# Mutating an antibody Fv against a bacterial SnoaL polyketide cyclase

Target, SnoaL polyketide cyclase: MAEATNLKIERFLHFYNALSHDGLNMLADMYTDDIQFVDPVHQINGRQQLTAYFSHAYQRLVYCKFDPVSQIDGLQLSFISWVMTLSHPAIGKGKPVVVHGCTELRWRDEHIYYHRDYYDLTELVYQHLPVLGWATTKVKQRMAKT

Starting Fv, numbered sequentially along each chain: VH: QVQLQESGPGLVKPSETLSLTCTVSGFSMDSHGVHWVRQAPGKGLEWLGVIYSAGYTEYNTPFTSRLTISVDTSKNQFSLKLSSVTAADTAVYYCARQSNTPLDHWGQGTLVTVSS VL: EIVLTQSPDFQSVTPKEKVTITCRASQSIWYDLHWYQQKPDQSPKLLIKHASTLESGIPSRFSGSGSGTDFTLTINSLEAEDAATYYCQQMDKMKTTFGQGTKLEIK

Structure prediction before any mutation:
Amino acid sequence: MAEATNLKIERFLHFYNALSHDGLNMLADMYTDDIQFVDPVHQINGRQQLTAYFSHAYQRLVYCKFDPVSQIDGLQLSFISWVMTLSHPAIGKGKPVVVHGCTELRWRDEHIYYHRDYYDLTELVYQHLPVLGWATTKVKQRMAKT
Amino acid sequence: QVQLQESGPGLVKPSETLSLTCTVSGFSMDSHGVHWVRQAPGKGLEWLGVIYSAGYTEYNTPFTSRLTISVDTSKNQFSLKLSSVTAADTAVYYCARQSNTPLDHWGQGTLVTVSS
Amino acid sequence: EIVLTQSPDFQSVTPKEKVTITCRASQSIWYDLHWYQQKPDQSPKLLIKHASTLESGIPSRFSGSGSGTDFTLTINSLEAEDAATYYCQQMDKMKTTFGQGTKLEIK
């Protein structure tokens, strides 16, 4: 029982770190047909649509690695906090970007039917625009002082 | 068909600059990094560095002062320059394609001998 | 920097035997460990990626296992052509390291 629960999270982590290359072929092994995927800017319903989304998101991604930090694993619900390091030629001219986040997974047996990523959009997108990145950084610095 | 091909002089004099080119084909340079790895005779693999098509580089720490890796996307070429070489830099030099984290395709390698 | 230590450095092996090679990482790399085969006078060739995924075209007698810090490459029925040097590799924050290598010879 405990080994089966640990295997689900480890299968997911293995899949998620392989996603940019071979993981697209394994989506049926991880997700239900009716998967609901949510991140800060998207809501994707259905495994076919999710495959298309991951394919586009990883098309030009030259490096993407999730480093798990903490996890809470239940029979029907899992949370995994992580640090993602990625490189995309259109983001910061390919300079590594570090994004902190958390993934919520809801399971139907051995398959995921709900997947939500929580992360700071300013770490991924806004801070790499010249003017907006400067403004966003100034606001966050003031908030940290108070 | 993914291909990588190293080229350059096989003999370099001590204190000079070793200069190599890796010509690539069969894949999008925007989607993959290219690494330089060397292997001294009878020794293991030693990572030198990586470059991405947008120009970002990472170097192995012992080489940061002597190594420059560059890219020319119009020619599908990656270049390596290693300055101030010694006999310790004699090796087979490989370029290899990164696919996320594994190096899934390698060139055939080119032997560079550093000798007076 | 993450260090990969392979064991053994060298092994003399008999055809048909099961061969096991290990790689230990100095800190957890989860599943992000890859294995390469290098035959004499040839380039390295990717065998196994992400600890256990067999690369296309690699014979099924090769398998990989492990996670965290301890990883194993297994050849279940050694063939003469498997005489080579084997390397493990990882990449962290775009920097790569290799294990020192394990040389297998037929005897």

Every structure and binding outcome here was predicted, and none was measured.

## Trial 1: heavy S31W and A54Y, light M94W

Status of heavy S31W and A54Y with light M94W: predicted affinity fell far below that of the start. Heavy Trp31 traded a hydrogen bond to the target's Gln59 backbone for packing, and neighboring Asp30 lost its salt bridge to target Arg60. Heavy Tyr54 and light Trp94 both contacted target Ser87, so crowding was a possible cause.

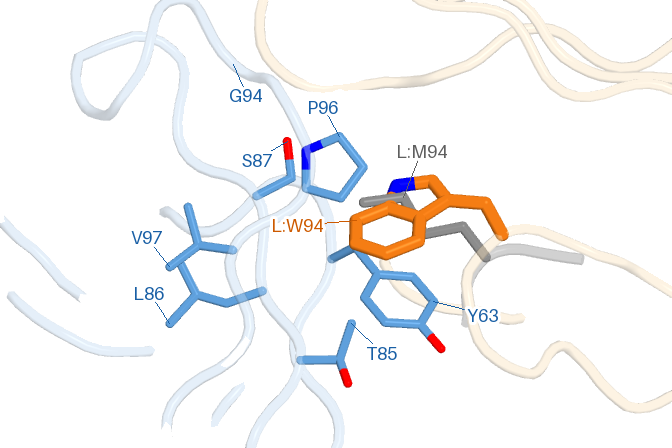
Light M94W beside target Tyr63, Ser87 and Pro96, with the old side chain gray, the new one orange and target residues blue. These views use one predicted model apiece and draw its polar contacts as dashes; the text goes by what most predictions agree on, which may be fewer bonds.

## Trial 2: heavy H32Y

Note on heavy H32Y: predicted binding went up. His32 had only grazed target Val62, whereas Tyr32 packed against target His21, probably because its larger ring reached farther. The mutation was carried forward.

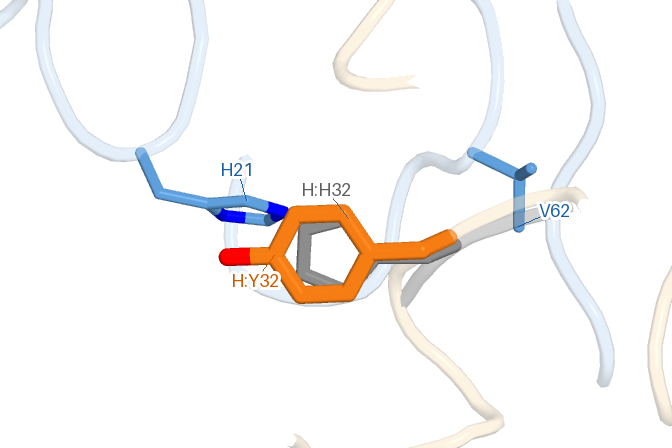
Heavy H32Y with target His21 and Val62.

## Trial 3: heavy S99E, light K93I and M94F

Heavy S99E with light K93I and M94F rendered the binder far weaker in prediction than the best design so far. Heavy Glu99 gained hydrogen bonds to target His21, and light Phe94 reached target Ser87. However, light Ile93, heavy Gln98 and heavy Asn100 no longer hydrogen-bonded to the target's Val62–Cys64 stretch. The set was dropped.

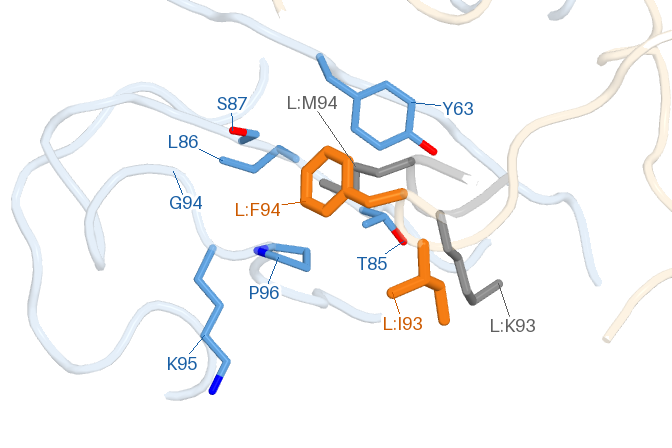
Light M94F and K93I with target Tyr63, Ser87 and Pro96.

## Trial 4: heavy S31L and T101L, light Y31N

With heavy S31L and T101L and light Y31N made, binding was expected to be poorer. Heavy Leu31 rested on target Arg60 but gave up hydrogen bonds to target His21 and Gln59, while the shorter light Asn31 lost target Glu10. Heavy Leu101 kept threonine's contact with target Tyr63. None was retained.

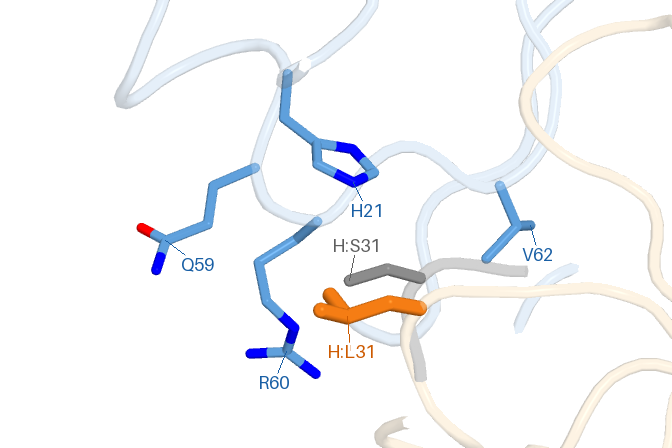
Heavy S31L with target His21, Gln59 and Arg60.

## Trial 5: heavy S31Q and Y32L, light Y31H and M94F

For the modelled complex, heavy S31Q and Y32L with light Y31H and M94F was a strongly affinity-reducing change. The replaced residues had engaged target His21, Glu10 and Tyr63, among others. The variant could not be placed reliably on the target, so no new contacts could explain the loss.

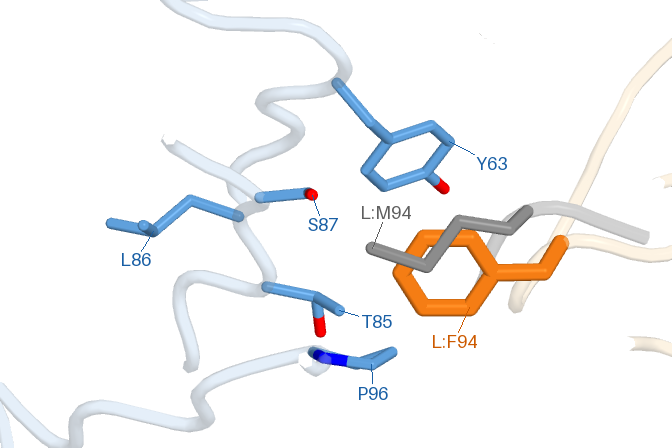
Light M94F with target Tyr63, Thr85 and Pro96.

## Trial 6: light M94F

The takeaway for light M94F alone: predicted binding deteriorated sharply. Phe94 kept methionine's contacts with target Tyr63, Thr85 and Pro96 and added Ser87, which heavy Tyr52 stopped touching. The rigid ring may have competed with heavy Tyr52 for space that flexible methionine could share.

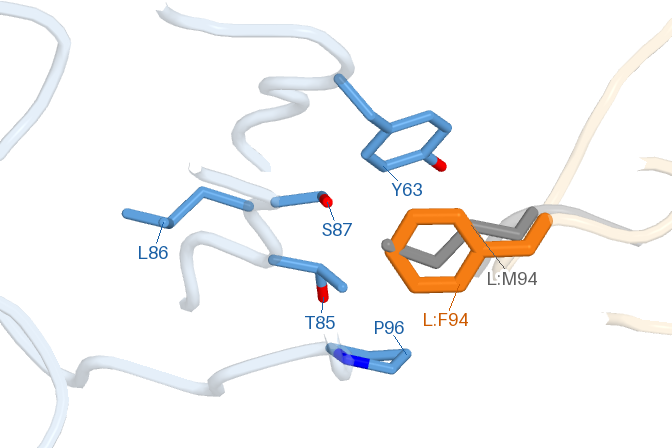
Light M94F with target Tyr63, Thr85, Ser87 and Pro96.

## Trial 7: heavy Y56F and Q98S, light D92Y

Status of heavy Y56F and Q98S with light D92Y: computed affinity was greatly diminished versus the best design so far. Heavy Phe56 still lay along target Gly94–Pro96, but the short heavy Ser98 lost glutamine's bond to the target's Val62 backbone. Light Tyr92 exchanged a salt bridge with target Lys65 for a hydrogen bond to target Asp67. The lost polar links seemed the likelier cause.

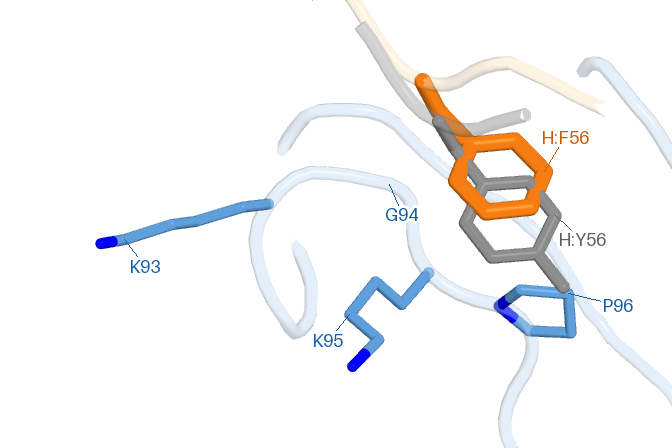
Heavy Y56F with target Gly94, Lys95 and Pro96.

## Trial 8: heavy Y32S, light Y31N and D32W

Note on heavy Y32S with light Y31N and D32W: modelled binding went down. Heavy Ser32 lacked the ring that had met target His21, and light Asn31 bonded to target His14 instead of Glu10. Light Trp32 packed against target Asn17 and Lys65 and bonded to Asp67, but could not supply aspartate's salt bridge to Lys65.

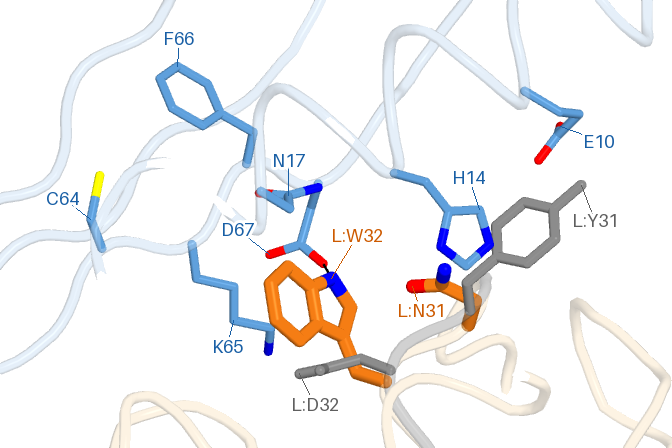
Light D32W and Y31N with target Glu10, His14, Lys65 and Asp67.

## Trial 9: heavy S31G, A54G and N100G, light M94F

Heavy S31G, A54G and N100G with light M94F made the Fv a much weaker predicted binder, with no dependable placement on the target. The glycines removed side chains that had bonded to the target backbone or touched its Pro89 and Lys93. Their cost was unclear, since light M94F had already been damaging alone.

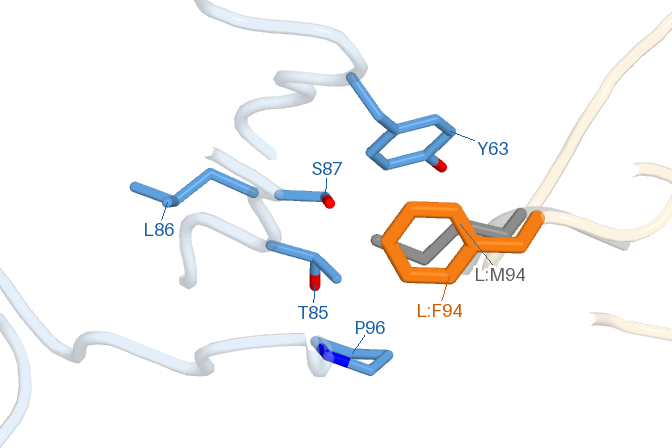
Light M94F with target Tyr63, Leu86 and Ser87.

## Trial 10: heavy S31H

With heavy S31H alone, binding was predicted to be poorer. Serine had hydrogen-bonded to target His21 and the Gln59 backbone, whereas histidine only brushed target Arg60 and Val62. This suggested that a small residue fitted best here, consistent with the earlier tryptophan, leucine and glutamine variants.

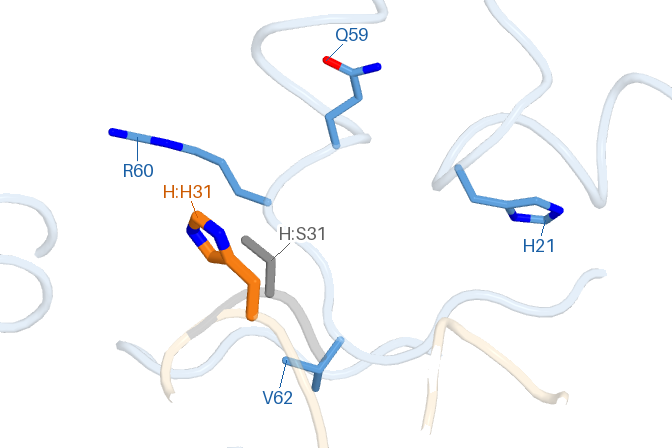
Heavy S31H with target His21, Gln59, Arg60 and Val62.

## Trial 11: heavy D30G and S99R, light Y31F and M94D

In the modelled complex, heavy D30G and S99R with light Y31F and M94D was roughly affinity-neutral. Heavy Gly30 lost the salt bridge to target Arg60, while heavy Arg99 formed one with target Asp22. Light Phe31 lacked the hydroxyl for bonding to target Glu10, and light Asp94 gained a hydrogen bond to target Tyr63. Gains and losses may have cancelled, and the set was not kept.

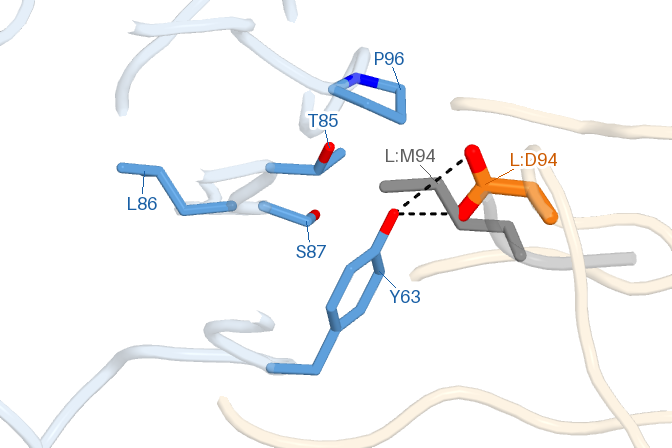
Light M94D with target Tyr63 and Pro96.

## Trial 12: heavy S31G and A54V, light W30Y

The takeaway for heavy S31G and A54V with light W30Y: predicted binding held about steady. Heavy Gly31 lost serine's hydrogen bonds, and heavy Val54 kept alanine's contacts with target Pro89 and Lys93. Light Tyr30 preserved packing against target Leu13 and Pro68 and added a possibly compensating bond to target Glu10. The best design so far still carried only heavy H32Y.

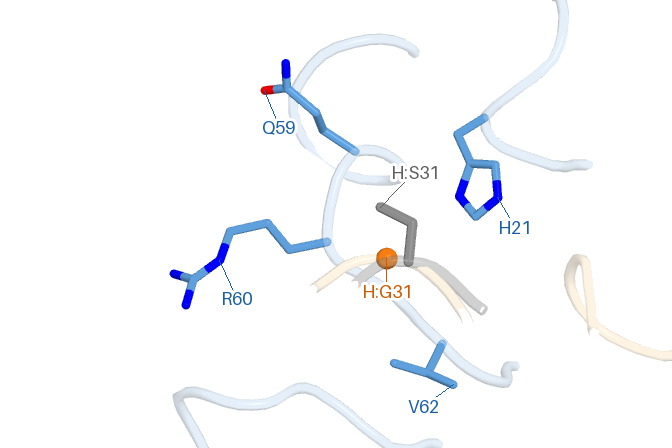
Heavy S31G with target His21, Gln59 and Arg60.

## Trial 13: heavy S31G, G33A, Y52N and S99E

Status of heavy S31G, G33A, Y52N and S99E: predicted affinity improved over the best design so far. Where heavy Ser99 had scarcely reached the target, Glu99 packed against target Ser20 and His21 and bonded to both the backbone and side chain of His21, despite the like charge of target Asp22 nearby. Heavy Gly31 kept a backbone bond to that histidine.

Heavy Asn52 gave up tyrosine's packing against target Val62 and Ser87 for a hydrogen bond to the target's Gly94 backbone, while heavy Ala33, like glycine, only skimmed Val62. All four mutations were carried forward, with their separate contributions unresolved.

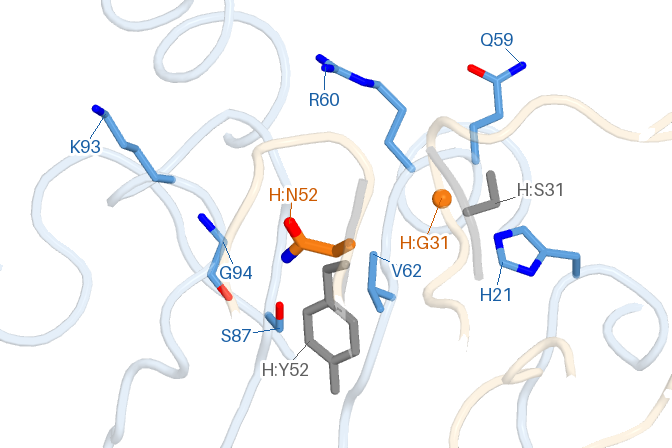
Heavy S31G and Y52N with target His21, Val62, Ser87 and Gly94.

## Trial 14: heavy Y56L and N100Y, light M91K

Note on heavy Y56L and N100Y with light M91K: predicted binding went down steeply, and no trustworthy complex emerged. Heavy Asn100 had bonded to the target backbone at Asn17, Leu19 and Cys64, which bulky tyrosine probably could not do. Heavy Leu56 removed a ring from target Gly94–Pro96, and light Lys91 may have repelled target Lys65.

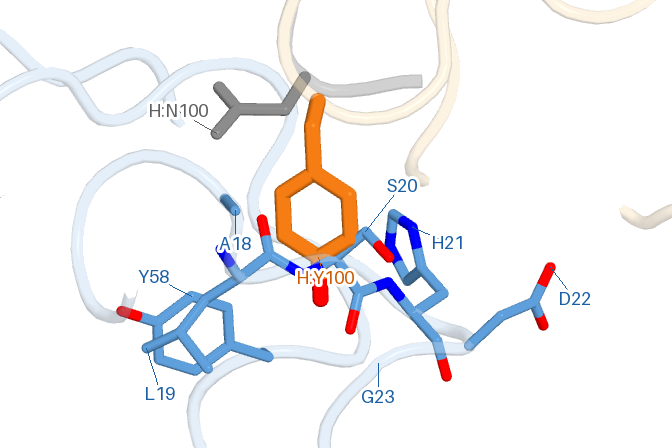
Heavy N100Y laid onto the earlier design's pose, with target Leu19, Ser20 and His21.

## Trial 15: heavy P102Y, light K93I and M94F

Heavy P102Y with light K93I and M94F rendered the Fv a more potent predicted binder, and all three were kept. Light Ile93 traded a backbone bond to target Tyr63 for nonpolar packing across Tyr63, Thr85 and Pro96. Light Phe94 left Tyr63 for target Val62 and Ser87 while keeping Pro96. Heavy Tyr102 just grazed target Ser20, and heavy Gln98 and Asn100 each lost a bond to the target backbone.

Both light mutations had fared badly in trial 3. Phe94 now touched the two target residues that heavy Tyr52 once covered, so heavy Y52N may have made room for it, although no trial isolated that pairing.

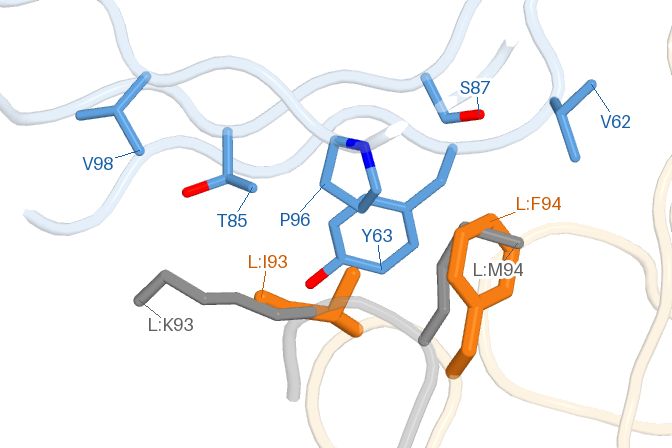
Light M94F and K93I with target Val62, Tyr63, Ser87 and Pro96.

## The resulting design

The best design overall carried heavy S31G, H32Y, G33A, Y52N, S99E and P102Y with light K93I and M94F. It was predicted to bind far better than the start, through a confidently modelled interface.

Final sequence: VH: QVQLQESGPGLVKPSETLSLTCTVSGFSMDGYAVHWVRQAPGKGLEWLGVINSAGYTEYNTPFTSRLTISVDTSKNQFSLKLSSVTAADTAVYYCARQENTYLDHWGQGTLVTVSS VL: EIVLTQSPDFQSVTPKEKVTITCRASQSIWYDLHWYQQKPDQSPKLLIKHASTLESGIPSRFSGSGSGTDFTLTINSLEAEDAATYYCQQMDIFKTTFGQGTKLEIK

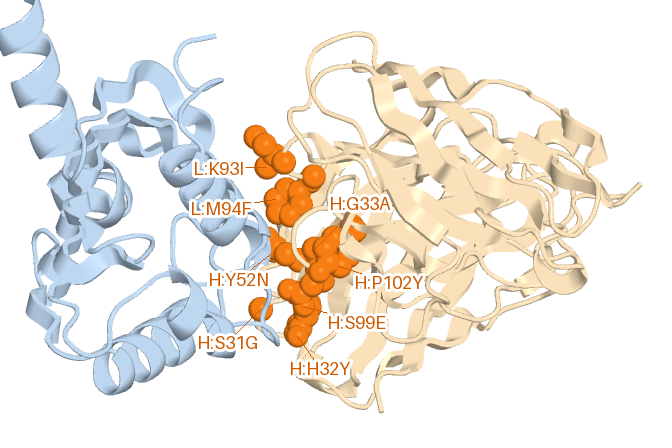
The whole final complex, with the target pale blue, the binder pale orange and side chains that differ from the start as orange spheres.

## What the predictions favored

Around target His21, the predictions favored a small residue at heavy 31, tyrosine at heavy 32 and glutamate at heavy 99, though only the tyrosine's benefit was shown alone. On the target's Val62, Tyr63, Ser87 and Pro96 surface, they favored hydrophobic light Ile93 and Phe94 alongside a compact heavy Asn52, with heavy Tyr56 lying along target Gly94–Pro96.

Every improved design also kept four polar anchors: heavy Asp30 to target Arg60, light Asp32 to target Lys65, light Tyr31 to target Glu10, and heavy Asn100 to the target backbone. The predictions disfavored bulk at heavy 31, most combinations that replaced those anchors, and an aromatic ring at light 94 while heavy 52 was still tyrosine.